# A nanobody against a YCII-related protein

The target is a YCII-related domain-containing protein from Actinomycetes.

Target sequence: MEFALLVFGQETDWDRMTPQEREERFTANRAYGRAMTEAGVRIVYGARLARPACAEHEERAGEGVREVGGLWIIDVPSEEEALSWARAMPLSDSGRVEVRRCDGPPRDRESARPPA

Starting nanobody, numbered sequentially: EVQLVESGGGLVQPGGSLRLSCAASGRFFRLYSMAWFRQAPGQEREFVAGITGIGGKTLYADSVRGRFTNSRDNSKNTLYLQMNSLRAEDTAVYYCAAVNRGGLKIPTGPSDFAYWGQGTLVTVSS

Folding the sequences together gives this model.
Amino acid sequence: MEFALLVFGQETDWDRMTPQEREERFTANRAYGRAMTEAGVRIVYGARLARPACAEHEERAGEGVREVGGLWIIDVPSEEEALSWARAMPLSDSGRVEVRRCDGPPRDRESARPPA
Amino acid sequence: EVQLVESGGGLVQPGGSLRLSCAASGRFFRLYSMAWFRQAPGQEREFVAGITGIGGKTLYADSVRGRFTNSRDNSKNTLYLQMNSLRAEDTAVYYCAAVNRGGLKIPTGPSDFAYWGQGTLVTVSS
Repeated sequence: MEFALLVFGQETDWDRMTPQEREERFTANRAYGRAMTEAGVRIVYGARLARPACAEHEERAGEGVREVGGLWIIDVPSEEEALSWARAMPLSDSGRVEVRRCDGPPRDRESARPPA
Repeated sequence: EVQLVESGGGLVQPGGSLRLSCAASGRFFRLYSMAWFRQAPGQEREFVAGITGIGGKTLYADSVRGRFTNSRDNSKNTLYLQMNSLRAEDTAVYYCAAVNRGGLKIPTGPSDFAYWGQGTLVTVSS
């Protein structure tokens, strides 16, 4: 089963990081990914997400609003397994992760729209 | 899930050395921050030394800085505490502890740790 691990962090936290702090975050994410693959977990996709391009997010970020800043899609046998991996994720104090099962379209639906 | 078993405690003279080991189980060991705590009779558990899972960064209580070295060997799933220049006030039961989530930072409060070993007694006596 495929699960999305949605990583939440405030956009302003990333903007205030030094290059060294950002590199430490990337190193932690790579080590997390290696731990999953060594455990036999198939990583369907993983990425850090850039700040939203919308002006609405800039206003909300100034108010301390938390936005999705990262994503993993993993293939594991159960929701319990997905939650275990989410709990093990190397997060900052302000970081949170949400686990969502990926619902596919019905078998006879057209595939999802191609990216723009 | 993490299971922790300490070893290496014993009786030692002041100025002596001991090396404590904490055997850990579980596939998340290398992602968890871990720490050593100690508890003397009649006192609360006290943070001694911590180490991150990723990057191997360490943090020491002021009372042990320069005398104790915390390290981990992920290939053996083992946390170590090398204790040198031991003093009578280091006498305590030493506990290995791990958080129940990944993190970039070492907490120092006992309530932040979910997994604990049974402890190993260190006695420093002339």

All structures and binding outcomes here are computed, and none has been measured.

## CDR1 and CDR3

The first variant pairs Phe28Gly with Arg30Leu in the nanobody's CDR1. Phe28 rests against the target's Ser84, Trp85 and Ala88, while Arg30 touches Ala35 and forms a salt bridge with Glu38. Is this a predicted improvement or a regression?

A regression, so the starting design remains the template, the best design so far. Neither new residue keeps a lasting contact. Losing the ring, the charge or both could be responsible.

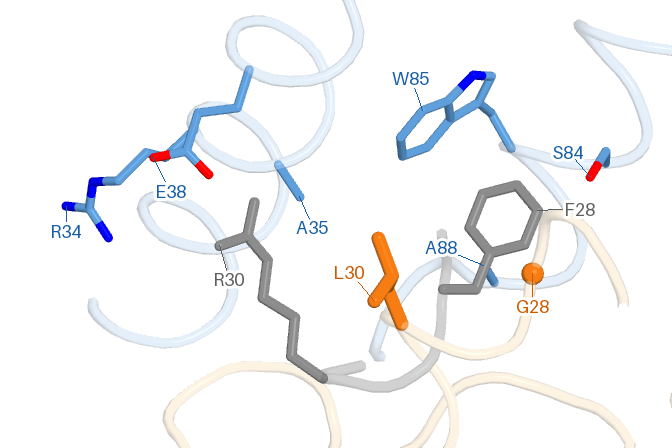
Phe28Gly and Arg30Leu near the target's Ala35, Glu38, Ser84 and Trp85, with old side chains gray, new ones orange and target residues blue. Dashes in these pictures mark polar contacts in a single prediction; a bond that most other predictions lack is treated as absent in the text.

Now take Phe28Trp with Gly102Phe. The first enlarges that same ring, and the second replaces a CDR3 glycine whose backbone hydrogen-bonds to the backbone of the target's Arg87. Do they compromise predicted recognition?

Yes, severely, and no reliable binding arrangement emerges. Crowding is plausible at either site, especially where two backbones approach closely.

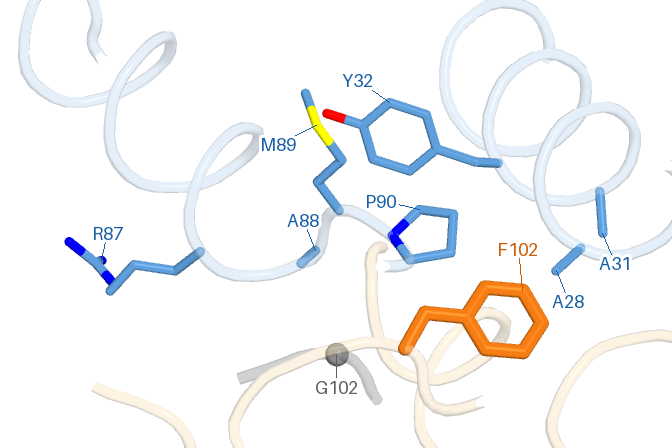
Gly102Phe with the target's Tyr32, Arg87, Ala88 and Pro90.

Gly103Arg changes the next CDR3 residue, which only grazes the target's Met89, Pro90 and Leu91. What is the net effect on modelled binding?

A gain, and this variant becomes the template. Arginine brushes the same residues and also Asp93. Such light contacts explain little, though a positive charge near that aspartate may help.

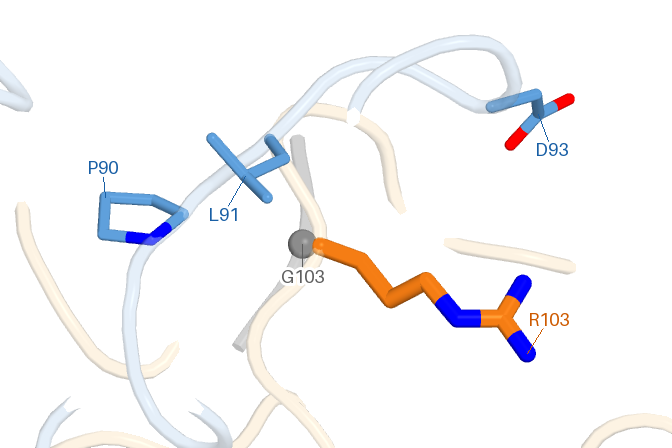
Gly103Arg beside the target's Pro90, Leu91 and Asp93.

## The nonpolar contacts

Leu31 in CDR1 nestles against the target's Trp85 and Ala88. Is the Leu31Trp variant predicted to bind more strongly than the template?

No, more weakly. Tryptophan keeps those partners and reaches Ala35, while the nanobody's Tyr32 picks up the target's Arg87. The added contacts do not explain the loss, but the bulky ring may fit awkwardly between the helices.

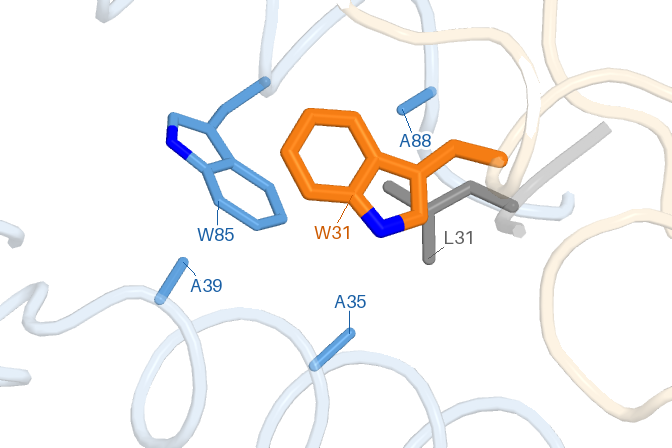
Leu31Trp among the target's Ala35, Ala39, Trp85 and Ala88.

In CDR3, Leu104 lies against the target's Arg25 and Leu91 and shares a backbone hydrogen bond with the latter. Would you expect Leu104Ser to outperform the template?

It is predicted to underperform. Serine merely skims the target's Glu24, and the backbone bond is gone. A large side chain probably helps hold this stretch of the loop in place.

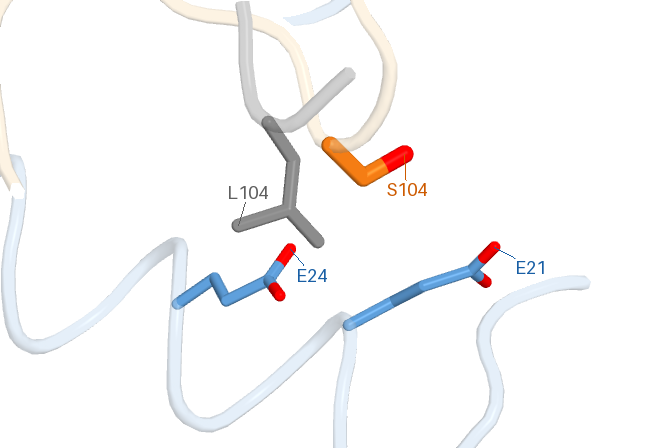
Leu104Ser near the target's Glu21 and Glu24, with the old binder laid onto the new pose.

Ile54 in CDR2 covers the target's Ala28, Ala31 and Pro90, and Arg101 in CDR3 leans on its Arg87. True or false: Ile54Trp with Arg101Asp strengthens predicted binding?

False; it weakens. Tryptophan spreads onto the target's Tyr32, Ala35 and Ala88, hydrogen-bonding to the last one's backbone, while aspartate hardly reaches Arg87. The nanobody's Asn100 and Arg103 gain bonds to the target backbone, but its Tyr32 leaves Ala88. These contacts do not reveal which mutation costs more.

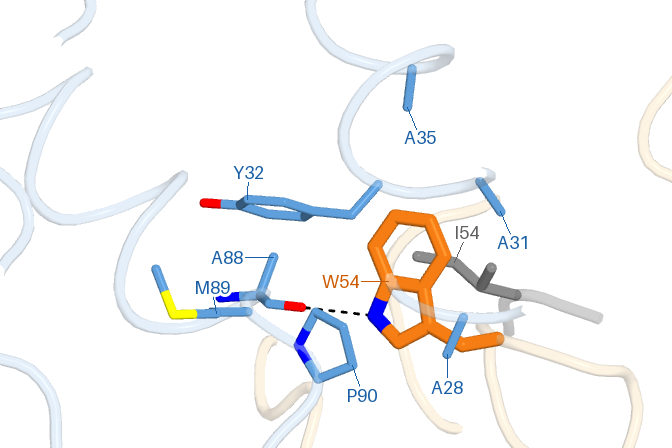
Ile54Trp with the target's Ala28, Ala31, Tyr32, Ala35, Ala88 and Pro90.

## The target's Glu81–Ala88 helix and the loop after it

Phe28Asn comes with Thr52Gln. Phe28 sits on the target's Ser84, Trp85 and Ala88, whereas Thr52 in CDR2 has no regular partner. Does modelled binding improve or regress?

It improves, and both mutations enter the template. Asn28 hydrogen-bonds to Ser84, while Gln52 still makes no lasting contact. The nanobody's Tyr32 takes up the target's Arg87 as Arg101 leaves it, and Lys57 loses its salt bridge to the target's Glu24. A polar bond may substitute for the ring, but neither mutation can be credited alone.

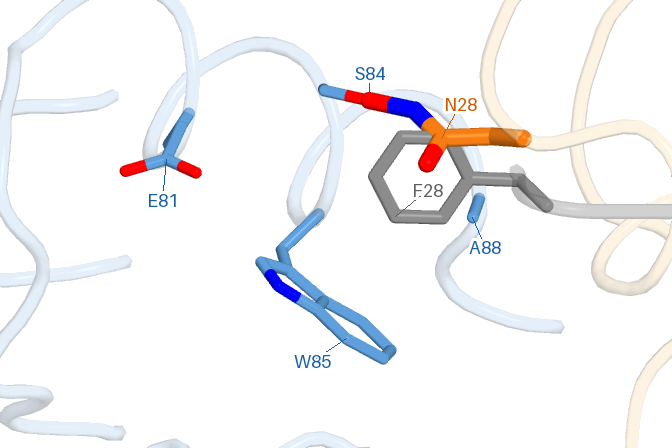
Phe28Asn beside the target's Glu81, Ser84, Trp85 and Ala88.

Consider Gly102Ile with Arg103Trp. Gly102 makes the backbone bond to the target's Arg87, and Arg103 now forms a salt bridge with its Asp93. Is predicted recognition compromised?

Yes, heavily, and the nanobody cannot be placed with any certainty. A branched side chain may obstruct the backbone pairing, and tryptophan cannot replace the charge. Either could matter.

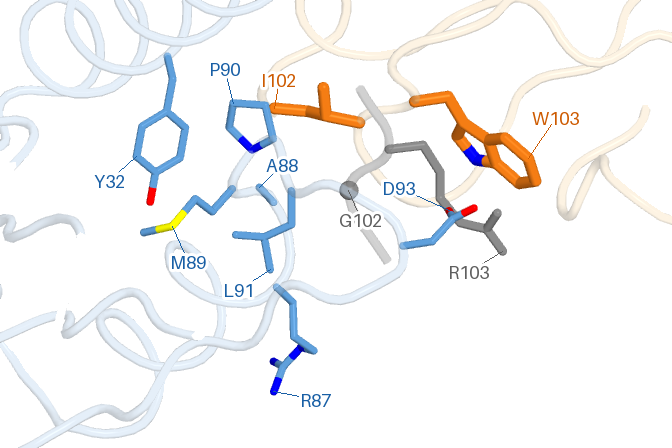
Gly102Ile and Arg103Trp with the target's Arg87, Pro90, Leu91 and Asp93.

Arg27 in CDR1 lightly touches the target's Glu80 and Glu81. What does Arg27Lys do to computed binding?

It has essentially no net effect, so arginine stays. Lysine grazes only Glu80. The nanobody's Leu31 and Leu104 gain the target's Ser84 and Pro90 respectively, while its Tyr32 loses Arg87 and Ala88. Either positive side chain seems adequate for this loose contact.

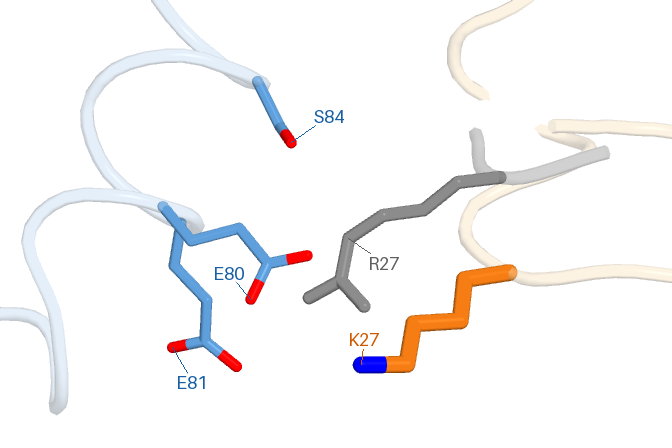
Arg27Lys near the target's Glu80, Glu81 and Ser84.

Asn100 in CDR3 meets the target's Arg87 through a hydrogen bond involving backbone. Is the Asn100Leu variant a stronger predicted binder?

Yes, and it becomes the template. Leucine settles against the target's Ser84, Arg87 and Ala88. Around it, Leu31 gains Ser84, Ile54 gains Pro90 and Arg103 bonds to the backbone of Ser92, although the nanobody's Asn28 and Tyr32 lose contacts. Covering this helix face with a nonpolar side chain probably outweighs the lost hydrogen bonds.

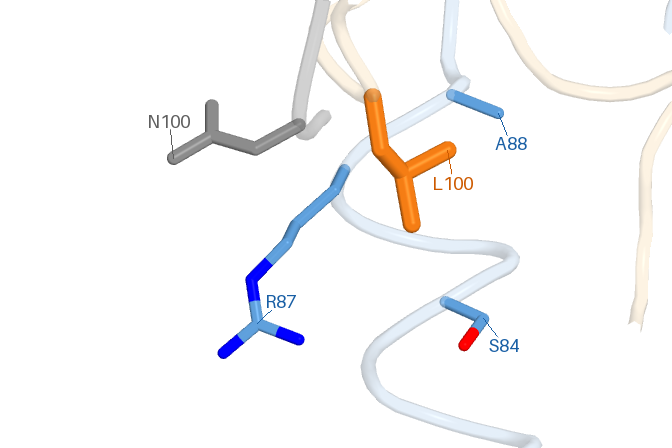
Asn100Leu against the target's Ser84, Arg87 and Ala88, with the old binder laid onto the new pose.

## The centre and edges of the interface

Leu31 now contacts the target's Ser84, Trp85 and Ala88, and Ile54 its Ala31, Tyr32, Ala88 and Pro90. Does Leu31Trp with Ile54Val outperform the template in predicted binding?

No, it falls far behind and yields no dependable complex. Tryptophan was already unfavorable alone, and shortening isoleucine may also loosen the neighboring fit.

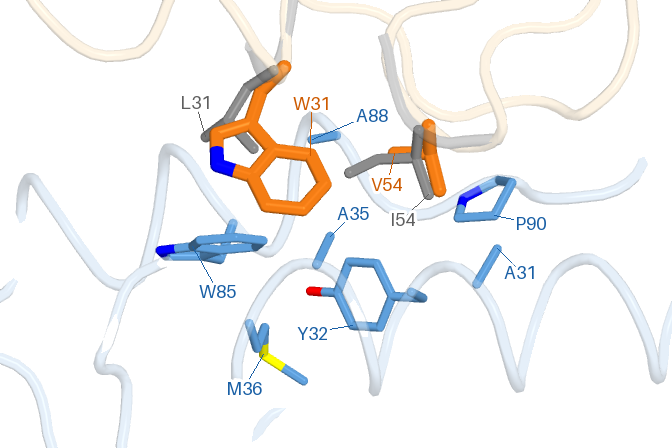
Leu31Trp and Ile54Val near the target's Ala31, Tyr32, Trp85 and Pro90, with the variant laid onto the earlier design's pose.

Ala114, late in CDR3, makes no sustained contact with the target. True or false: Ala114Asp strengthens modelled binding?

False; it is essentially unchanged, and alanine stays. Aspartate finds no partner either, which probably explains the tolerance, although Arg103 loses its bond to the target's Ser92.

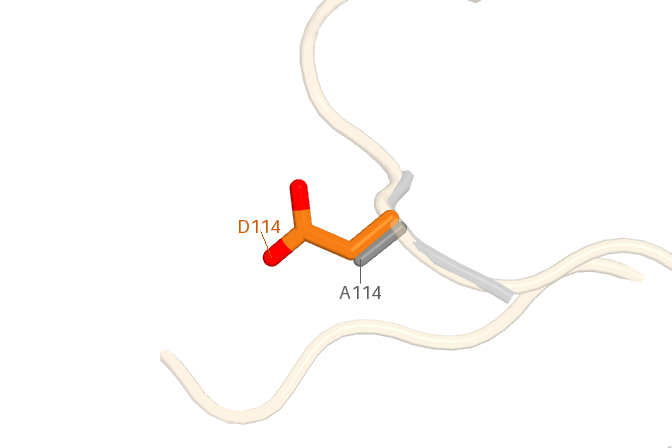
Ala114Asp, with no target residue close enough to be drawn.

Next, Leu31Pro joins Gly102Thr, altering the contact with the target's Ser84, Trp85 and Ala88 and the residue bonded to its Arg87 backbone. Is that a predicted improvement or a regression?

A large regression, with no trustworthy pose. Proline may distort CDR1, and threonine may crowd the backbone pairing.

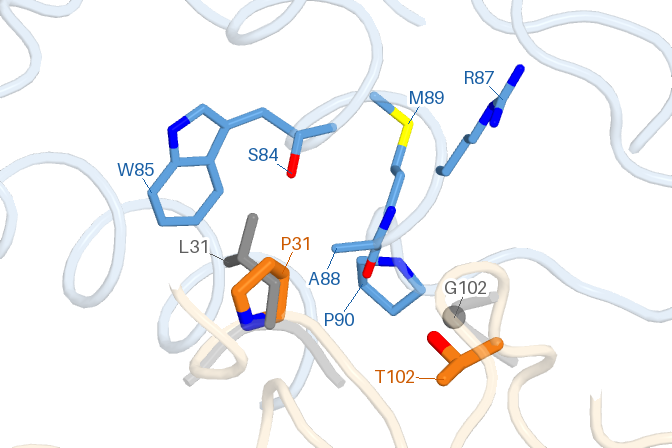
Leu31Pro and Gly102Thr with the target's Ser84, Trp85, Arg87 and Ala88.

Gly109, another CDR3 glycine, has no consistent partner on the target. Does Gly109Ser compromise predicted recognition?

No, recognition is about the same, and the template is kept. Serine also stays clear of the target, so there is presumably room for it.

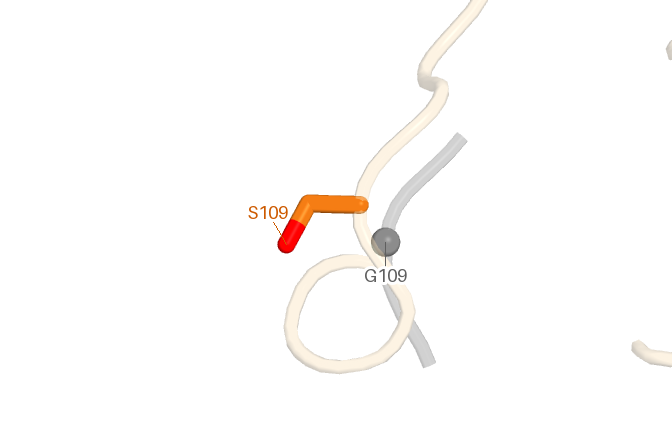
Gly109Ser, with no target residue near enough to be drawn.

Leu104 now rests on the target's Pro90, Leu91 and Ser92, with its backbone bonded to Leu91. What is the net effect of Leu104Tyr on computed binding?

Essentially none, so leucine stays. Tyrosine preserves those contacts, adds the target's Arg25 and Ala28, and hydrogen-bonds to Gln10, but the nanobody's Ile54 loses Ala88 and Pro90. The gains and losses may cancel.

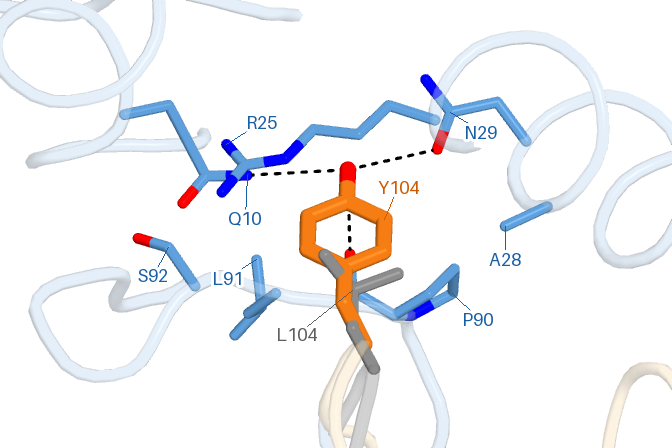
Leu104Tyr among the target's Gln10, Arg25, Ala28, Pro90, Leu91 and Ser92.

## What the target wants

The best design carries Phe28Asn, Thr52Gln, Asn100Leu and Gly103Arg. It is predicted to bind far better than the start, with a confidently modelled interface.

Final sequence: EVQLVESGGGLVQPGGSLRLSCAASGRNFRLYSMAWFRQAPGQEREFVAGIQGIGGKTLYADSVRGRFTNSRDNSKNTLYLQMNSLRAEDTAVYYCAAVLRGRLKIPTGPSDFAYWGQGTLVTVSS

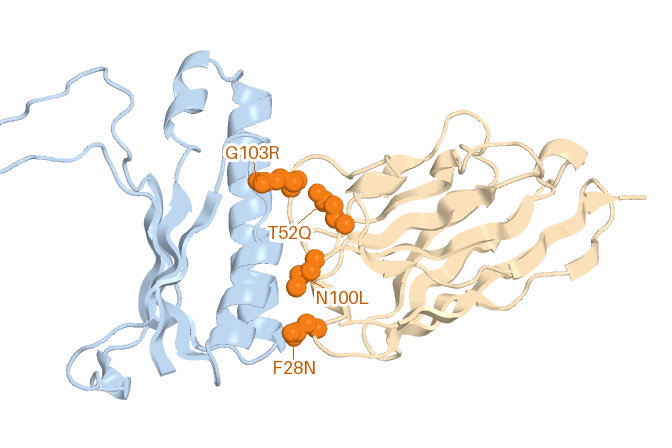
The final complex, with the target pale blue, the nanobody pale orange and side chains that differ from the start as orange spheres.

The predictions favor medium-sized nonpolar side chains around the target's Ala88: leucine at nanobody positions 31 and 100, and isoleucine at 54, though that position was never changed alone. Position 104 suits a substantial side chain, leucine or tyrosine, against the target's Pro90–Ser92 loop.

They also favor arginine at 103, which ends up touching the target's Leu91 and bonding to the backbone of Ser92 and Gly95. Gly102 is best kept for its backbone bond to Arg87: every variant replacing it fares far worse, although each carries a second mutation.

At the rim, the nanobody's Arg27, Arg30 and Lys57 pair with the target's Glu81, Glu38 and Glu24 in the final model, and lysine serves about as well at 27. Position 28 need not be aromatic, and 109 and 114 tolerate the changes tried. The predictions argue against tryptophan at 31, serine at 104, and adding bulk simply to make more contacts.